# Design review: a minibinder against an Actinomycetes NUDIX domain-containing protein

Target, a NUDIX domain-containing protein from Actinomycetes: MSEPSSSSEVTPVIRQRVGAYGVLTREYAGARQLLLTRISPWDYGAGMWTLPGGGIDHGEHPDDGVRREFEEETSLRVHPVRPAVVTSLHVTDYNRAGVLEDFQGIGIVYFVEAEPGQDLDDLQILEQDSSTDAVEWINIDALGKTDRVLTNVAKAALTLLTAAPSAMR

Starting minibinder, 64 residues: MAKILSIRVSPDGRKVEIEYLTEDGEKRRMTIKNKDIKDPDDLKREGLAYLRYLNKEKDEVEIE

Here is the predicted structure of the unmutated complex.
């Protein structure tokens, strides 16, 4: 066991992850709603609300990743319609294992549509020990008025959904 | 619970640095950057939510 020669500095582990996320909206009872999920207490971003989605597997196309993650977290089968935005979050800190990480999360956010023949109110989290502990349709108008803390990908979606369309000059 | 020692925002408003003290008394520094978030207060809130995650026991359930 060698003596530490520079105990004041730790070299962070560099980590990068790509996630695929889906924006699913509907009109219900006169309001436009967005489907959101809540991050489980034991995962990064715990208690924050995010888009259904998550990390794509190595070799997995992001189109397939968003389908898979969306179903695991909500029970709904969706398909990507088109990419909407790419996001980047860069955090340097210690992870829960006590390892200093220099982490970048890249999010590919899609507009998605639900496959026909599903009950959009029959929401279930299918994955056991999931990083997701809640799934909910939320009125888009209410999102700016609640204490919900949104992840960067959910904020990007909200910005897209509430921006004035090609605002007149 | 982690104790926040300082929160600093970069001059361009796109980076937040949070110094905090762990329950074991260790001083740590988190940085968070996201140019897609225009409001630095939103970036601060995201960093603070991350610190809550770090300092929760894994098997605790939130009580409303």
């Amino acid at each position: 066991m060698s003596e530490p020669s520079s105990s004041s500095e730790v070299t962070p582990v560099i980590r990068q992850r790509v996630g695929a996320y889906g924006v699913l909206t509907r009109e219900y009872a006169g309001a436009r709603q967005l489907l959101l999920t809540r991050i489980s207490p034991w995962d990064y971003g715990a208690g924050m609300w995010t888009l259904p989605g998550g990390g794509i597997d190595h070799g997995e196309h992001p189109d397939d990743g968003v389908r898979r993650e969306f179903e695991e977290e909500t029970s709904l089968r969706v398909h990507p319609v088109r990419p909407a935005v790419v996001t980047s979050l860069h955090v340097t800190d210690y992870n829960r294992a006590g390892v200093l990480e220099d982490f970048q999360g890249i999010g590919i956010v899609y507009f998605v549509e639900a496959e026909p023949g599903q009950d959009l109110d029959d929401l279930q989290i299918l994955e056991q020990d999931s990083s997701t502990d809640a799934v909910e349709w939320i009125n888009i108008d209410a999102l700016g008025k609640t204490d919900r803390v949104l992840t960067n990908v959910a904020k990007a979606a909200l910005t897209l959904l509430t921006a004035a369309p090609s605002a007149m000059r | 619970m982690a104790k926040i020692l300082s929160i600093r925002v970069s001059p361009d408003g796109r980076k937040v640095e949070i110094e905090y003290l762990t329950e074991d008394g260790e001083k740590r520094r988190m940085t968070i950057k996201n140019k897609d978030i225009k409001d630095p207060d939103d970036l601060k809130r995201e960093g603070l939510a991350y610190l809550r995650y770090l300092n929760k026991e894994k098997d605790e359930v939130e009580i409303e």

The site centred on a target strand running from Val86 to Asn95, flanked by the Pro41 to Met48 segment and the region around Asn152 and Lys155. The binder's third strand paired with the backbone of target His90 and Thr92, while its helix lay against target Tyr44, Met48 and Leu89. All structures and binding outcomes here were predicted rather than measured.

Each variant was built on the current lead, initially the starting design.

## 1. M30I+E60P

Binder Met30, on the third strand, rested against target Val91 and Asp93, while loop residue Glu60 grazed target Pro41. The pair was predicted to be strongly detrimental to binding and was dropped. No reliable pose emerged. Isoleucine may have fitted poorly against the target strand, or proline may have distorted the binder's tail.

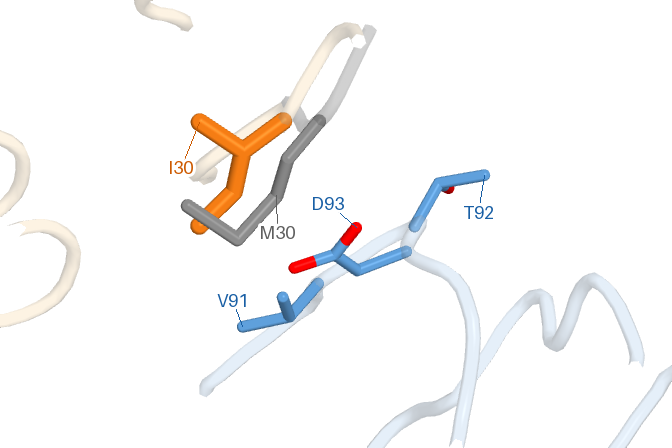
M30I beside target Val91, Thr92 and Asp93, with the old side chain gray, the new one orange and target residues blue. Throughout, dashed lines are the polar contacts of just the one model drawn; a bond that most other predictions lack is treated as absent in the text.

## 2. Y20K

Tyr20, on the binder's second strand, both hydrogen-bonded to and packed against target Asp93. With Y20K, modelled binding dropped sharply, and tyrosine stayed. The binder could not be placed with confidence. Although lysine complements aspartate in charge, its flexible chain was probably a poor substitute for a rigid ring with a well-positioned hydroxyl.

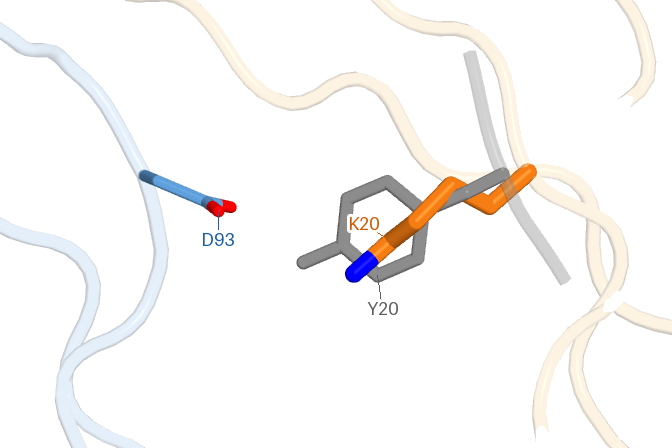
Y20K, overlaid on the earlier design's pose, beside target Asp93.

## 3. M30Y+E64S

Binder Met30 contacted target Val91 and Asp93, whereas the binder's terminal Glu64 had no steady partner. Predicted affinity fell far below that of the current lead, and neither mutation was kept. The complex was poorly defined. Crowding by tyrosine at the paired strands was plausible, though not tested alone.

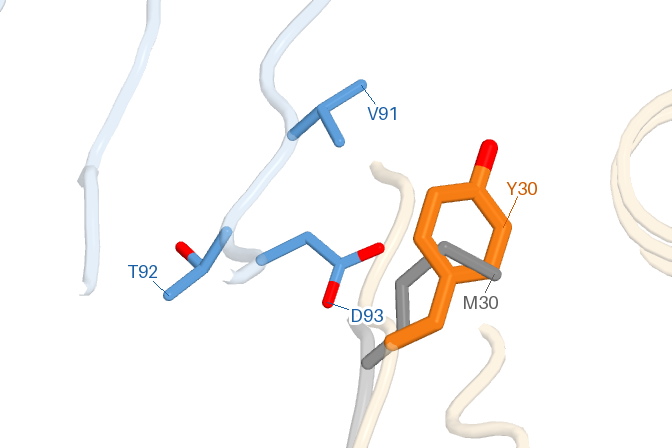
M30Y beside target Val91, Thr92 and Asp93.

## 4. D42G+L51D+E60D

In the binder's helix, Asp42 met target Lys155 through packing and a backbone hydrogen bond, and Leu51 brushed target Asp93. Binder Glu60 lightly touched target Pro41. I read the prediction as a heavy loss for binding, and the current lead stood. No dependable pose remained. Glycine and a charge in place of leucine could each have destabilized the helix.

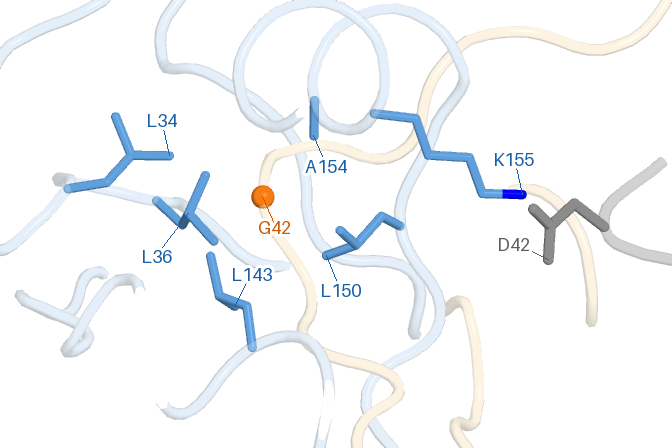
D42G, overlaid on the earlier design's pose, near target Leu150, Ala154 and Lys155.

## 5. D36R+E46Y

Asp36, in a binder loop, hydrogen-bonded to the backbone of target Ser88, and helical Glu46 leaned on target Leu89. Given these mutations, the model expected diminished binding, so both were discarded. The pose was uncertain. Arginine may have forfeited the backbone bond, or tyrosine may have been too bulky.

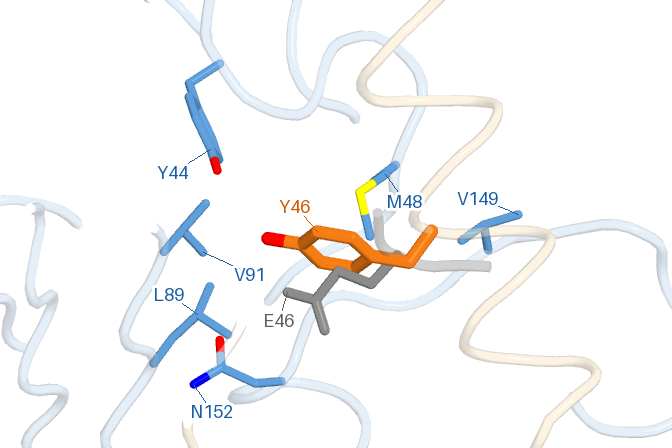
E46Y among target Tyr44, Met48, Leu89, Val91, Val149 and Asn152.

## 6. T31Y+Y53R+E62N

Binder Thr31 paired backbones with target Thr92, and binder Glu62 had no lasting contact. Tyr53, on the binder's helix, lay against target Trp42, Asp43, Tyr44, Ala46 and Arg96, hydrogen-bonding to the first and last. The computed call was that binding was far down, and the variant was rejected. It gave no trustworthy pose. Losing the well-surrounded Tyr53 ring was one possible cause.

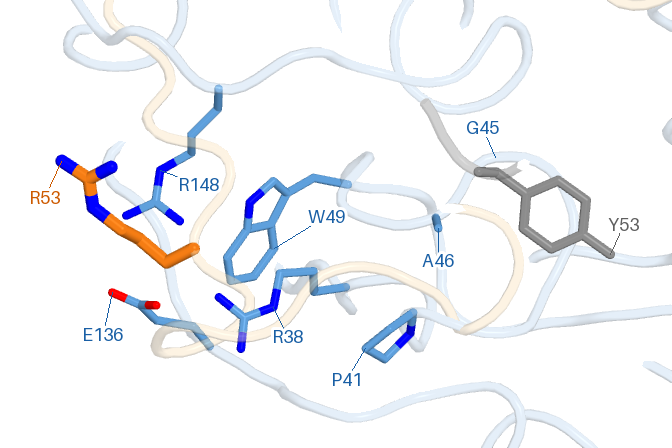
Y53R, overlaid on the earlier design's pose, near target Pro41, Gly45, Ala46 and Arg148.

## 7. Y20F+N34Q

Binder Tyr20 engaged target Asp93, while loop residue Asn34 skimmed target Ser88, Leu89 and Asn152. The combination was likely, by prediction, to be very harmful to binding and was set aside. No clear binding mode appeared. Phenylalanine lacks the hydroxyl needed to bond to Asp93, which could explain the loss, although N34Q may have contributed.

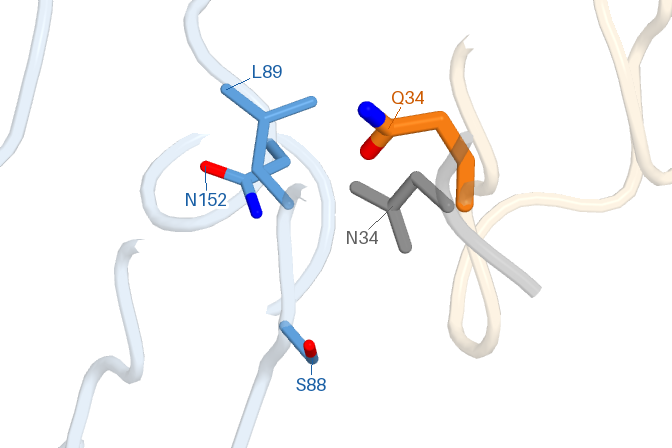
N34Q beside target Ser88, Leu89 and Asn152.

## 8. Y50D+L54I

On the binder's helix, Tyr50 packed against target Tyr44, and Leu54 against target Asp93 and Asn95. When this pair was tried, binding dropped steeply in the model, leaving the current lead unchanged. The interface was unresolved. Aspartate probably served poorly against an aromatic partner, and isoleucine suits helices less well than leucine.

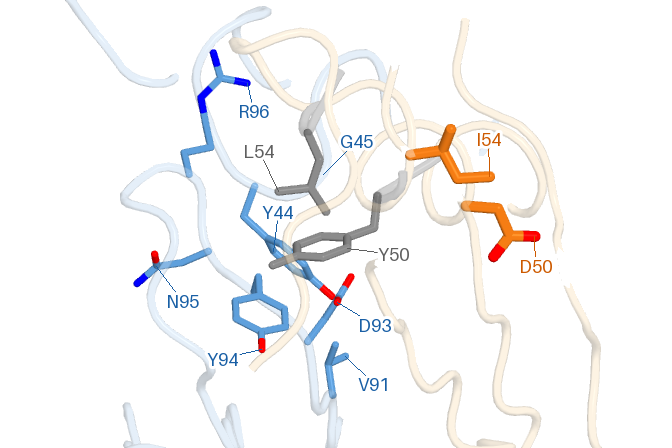
Y50D+L54I, overlaid on the earlier design's pose, near target Tyr44, Val91, Asp93 and Asn95.

## 9. M30V+E46H

Binder Met30 covered target Val91 and Asp93, and binder Glu46 touched target Leu89. For this variant, predicted affinity rose, and it became the current lead.

Val30 kept only the Asp93 contact, but His46 reached target Met48 and Thr151 as well as Leu89. Binder Asp36 gained packing against target Thr87 and Asn152 and a hydrogen bond to the latter, while binder Leu54 lost target Asn95. Removing a negative charge from a largely nonpolar patch may have helped, though neither mutation was isolated.

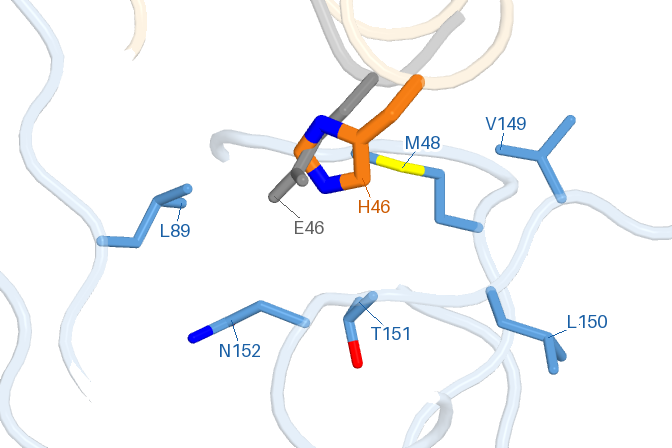
E46H among target Met48, Leu89 and Val149 through Asn152.

## 10. Y50L

In the current lead, binder Tyr50 lay against target Tyr44, Met48 and Val91. As I saw the prediction, Y50L was a loss for binding, and it was not retained. Leucine held Tyr44 and Met48 but missed Val91, and binder Ile32 parted from target Leu89. The smaller side chain apparently underfilled the space.

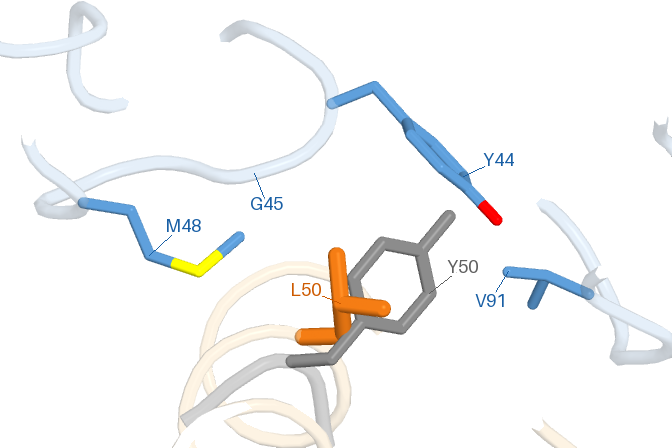
Y50L beside target Tyr44, Gly45, Met48 and Val91.

## 11. Y50F+L54I+K56W

Along the binder's helix, Tyr50 contacted target Tyr44, Met48 and Val91, Leu54 met target Tyr44 and Asp93, and Lys56 touched target Arg96. The model expected greatly diminished binding, and all three mutations were dropped. With no credible pose, the effects of the missing hydroxyl, altered branching and added bulk could not be separated.

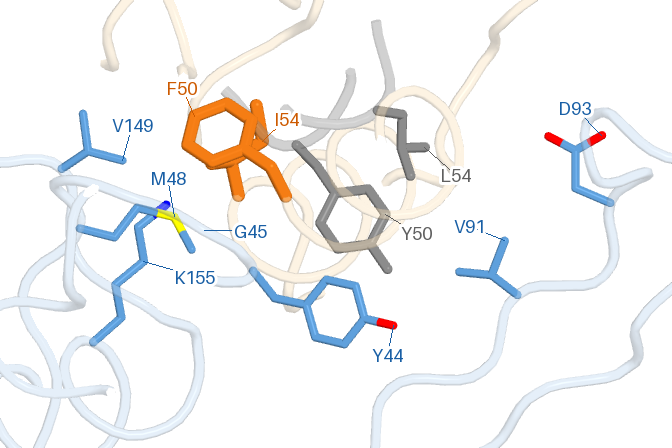
Y50F+L54I near target Tyr44, Met48, Val91 and Asp93.

## 12. R29E+K56Q

Arg29, on the binder's third strand, grazed target Thr92 and Asp93, and binder Lys56 rested on target Arg96. The predicted verdict was that binding was down, so the current lead remained. Glu29 only brushed Thr92, Gln56 scarcely reached Arg96, and binder Leu54 lost Asp93. Looser packing, or a new negative charge near Asp93, may have been responsible.

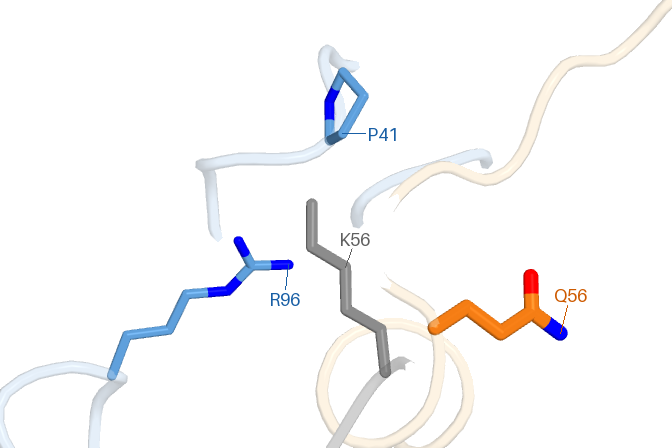
K56Q beside target Pro41 and Arg96.

## 13. K33E+Y53K

Binder Lys33 paired backbones with target His90, while binder Tyr53 touched target Ala46 and made a backbone hydrogen bond to target Arg96. These mutations were predicted to be detrimental to binding and were not adopted.

Glu33 preserved the strand pairing, but Lys53 contacted only target Tyr44. Binder Ile32 and Leu54 lost their packing against target Leu89 and Asp93, respectively, and binder Asp36 lost its bond to target Asn152. As in variant 6, a flexible cation may have been unable to replace the ring.

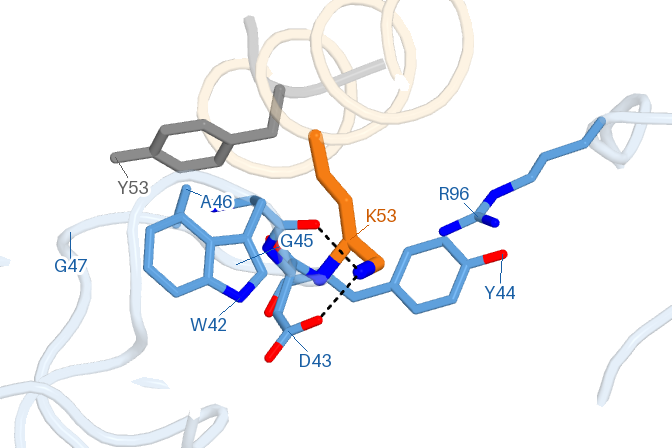
Y53K beside target Trp42 through Gly47 and Arg96.

## 14. K33L+I37A+R45A

Binder Lys33 paired with target His90, loop residue Ile37 sat against target Asn152 and Lys155, and helical Arg45 skimmed target Thr146, Arg148 and Val149. With all three changed, computed binding plunged, and the variant was discarded. No convincing pose formed. Trimming Ile37 may have removed useful packing, but the other mutations could not be excluded.

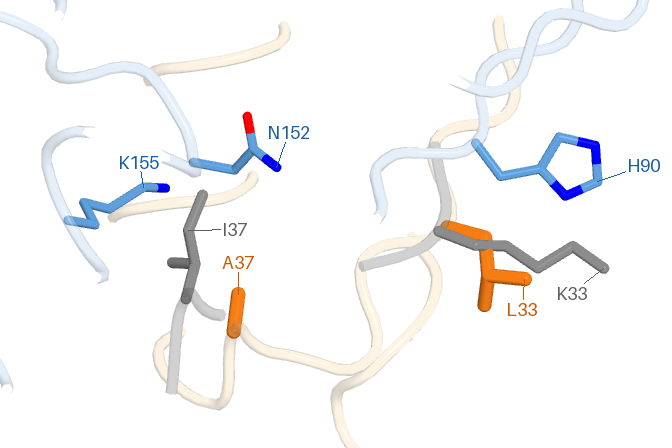
K33L+I37A beside target His90, Asn152 and Lys155.

## 15. Y50F

This mutation removed only the hydroxyl from binder Tyr50, which contacted target Tyr44, Met48 and Val91. Predicted affinity fell sharply, and tyrosine was kept. The binder had no settled placement, so Y50F alone could have accounted for variant 11. The hydroxyl seemed important, yet the contacts explained neither its role nor why leucine had cost less.

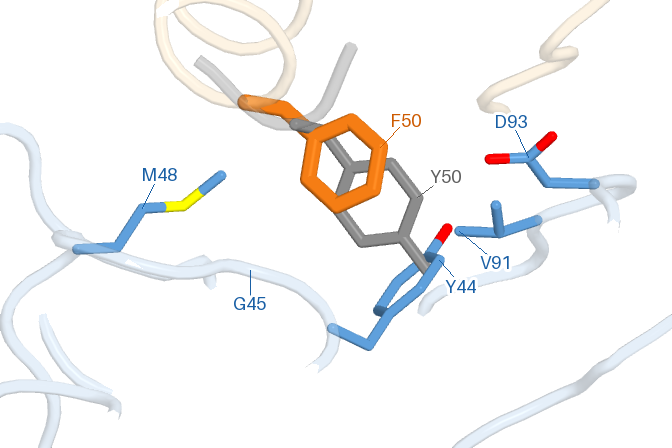
Y50F among target Tyr44, Gly45, Met48, Val91 and Asp93.

## 16. V30M+T31I+D36E

Binder Val30 touched target Asp93, and binder Thr31 paired with target Thr92. Binder Asp36 packed against target Thr87, Asn152 and Ala156 and hydrogen-bonded to Asn152. I took the prediction as a gain for binding, and this variant became the current lead.

The restored Met30 and new Ile31 kept the same partners. Glu36 retained aspartate's contacts and added a hydrogen bond to the backbone of target Ser88, while binder Leu54 regained target Asn95. Glutamate's extra reach plausibly let it bridge the target's strand and helix, though Met30 or isoleucine's preference for strands may also have helped.

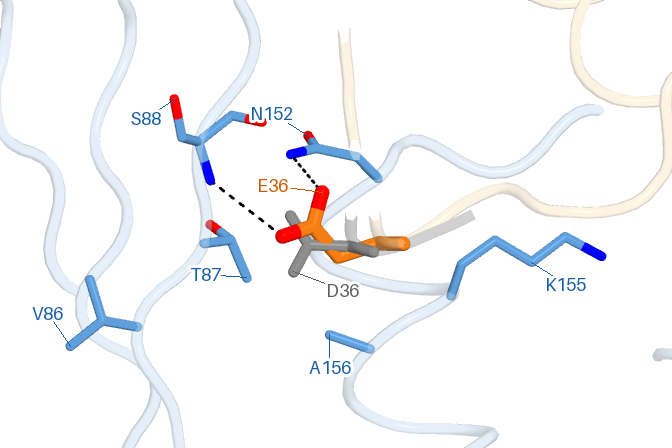
D36E among target Val86, Thr87, Ser88, Asn152, Lys155 and Ala156.

## 17. Y20H+R45V+K58Y

Binder Tyr20 bonded to and lay against target Asp93. In the binder's helix, Arg45 contacted target Val149, and Lys58 had no steady partner. The model expected weaker binding, and the mutations were left behind. His20 kept the hydrogen bond but lost the packing, Val45 still met Val149, and Tyr58 remained unengaged. The smaller ring at position 20 was a possible cause.

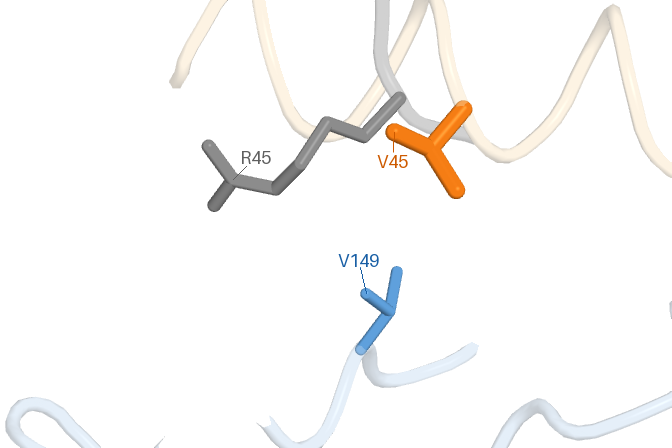
R45V beside target Val149.

## 18. H46M

Binder His46 sat against target Met48, Leu89 and Thr151. The model's call for H46M was that binding was up, making this variant the current lead.

Met46 retained only Leu89. Binder Asn34 gained contact with target Asn152, while binder Asp42 lost a salt bridge to target Lys155. These changes did not readily explain the gain, but a flexible, nonpolar side chain may have suited the patch better than glutamate, histidine or tyrosine.

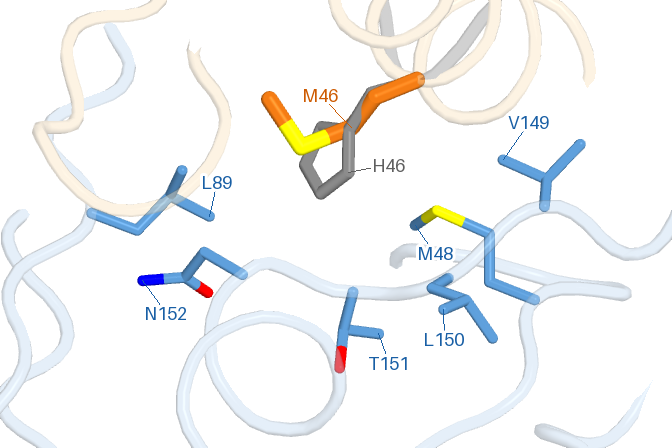
H46M among target Met48, Leu89 and Val149 through Asn152.

## The resulting design and the target's preferences

Variant 18 was the best overall. It differed from the start by T31I+D36E+E46M and was predicted to bind far better, with a confidently modelled interface.

Final sequence: MAKILSIRVSPDGRKVEIEYLTEDGEKRRMIIKNKEIKDPDDLKRMGLAYLRYLNKEKDEVEIE

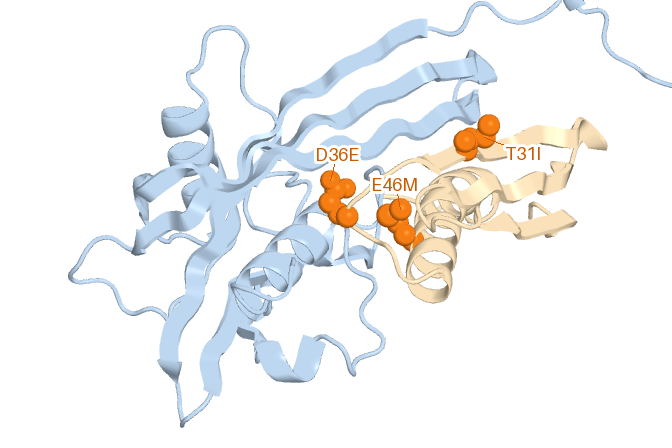
The whole final complex, with the target pale blue, the binder pale orange and side chains that differ from the start as orange spheres.

The predictions favored a binder strand paired with target Thr92 and His90 through the backbones of positions 31 and 33. Alongside, binder Ile32 covered target Leu89 and Val91, and methionine or valine at position 30 met target Asp93. They also favored methionine at position 46, against target Leu89, and, less certainly because it was never tested alone, glutamate at 36, bridging target Ser88 and Asn152.

Tyrosine was preferred at three binder positions: 20 against target Asp93, 50 against target Tyr44 and Met48, and 53 against the target loop around Trp42. Single mutations supported the first two, while the evidence for 53 came from combinations. In the final model, binder Ile37, Arg45 and Leu54 added packing, and binder Glu57 formed a salt bridge with target Arg96.

The predictions argued against replacing those tyrosines with charged or smaller side chains, even phenylalanine at position 50. Combined mutations also cast doubt on isoleucine or tyrosine at binder position 30, arginine at 36, alanine at 37 and substitutions likely to weaken the helix.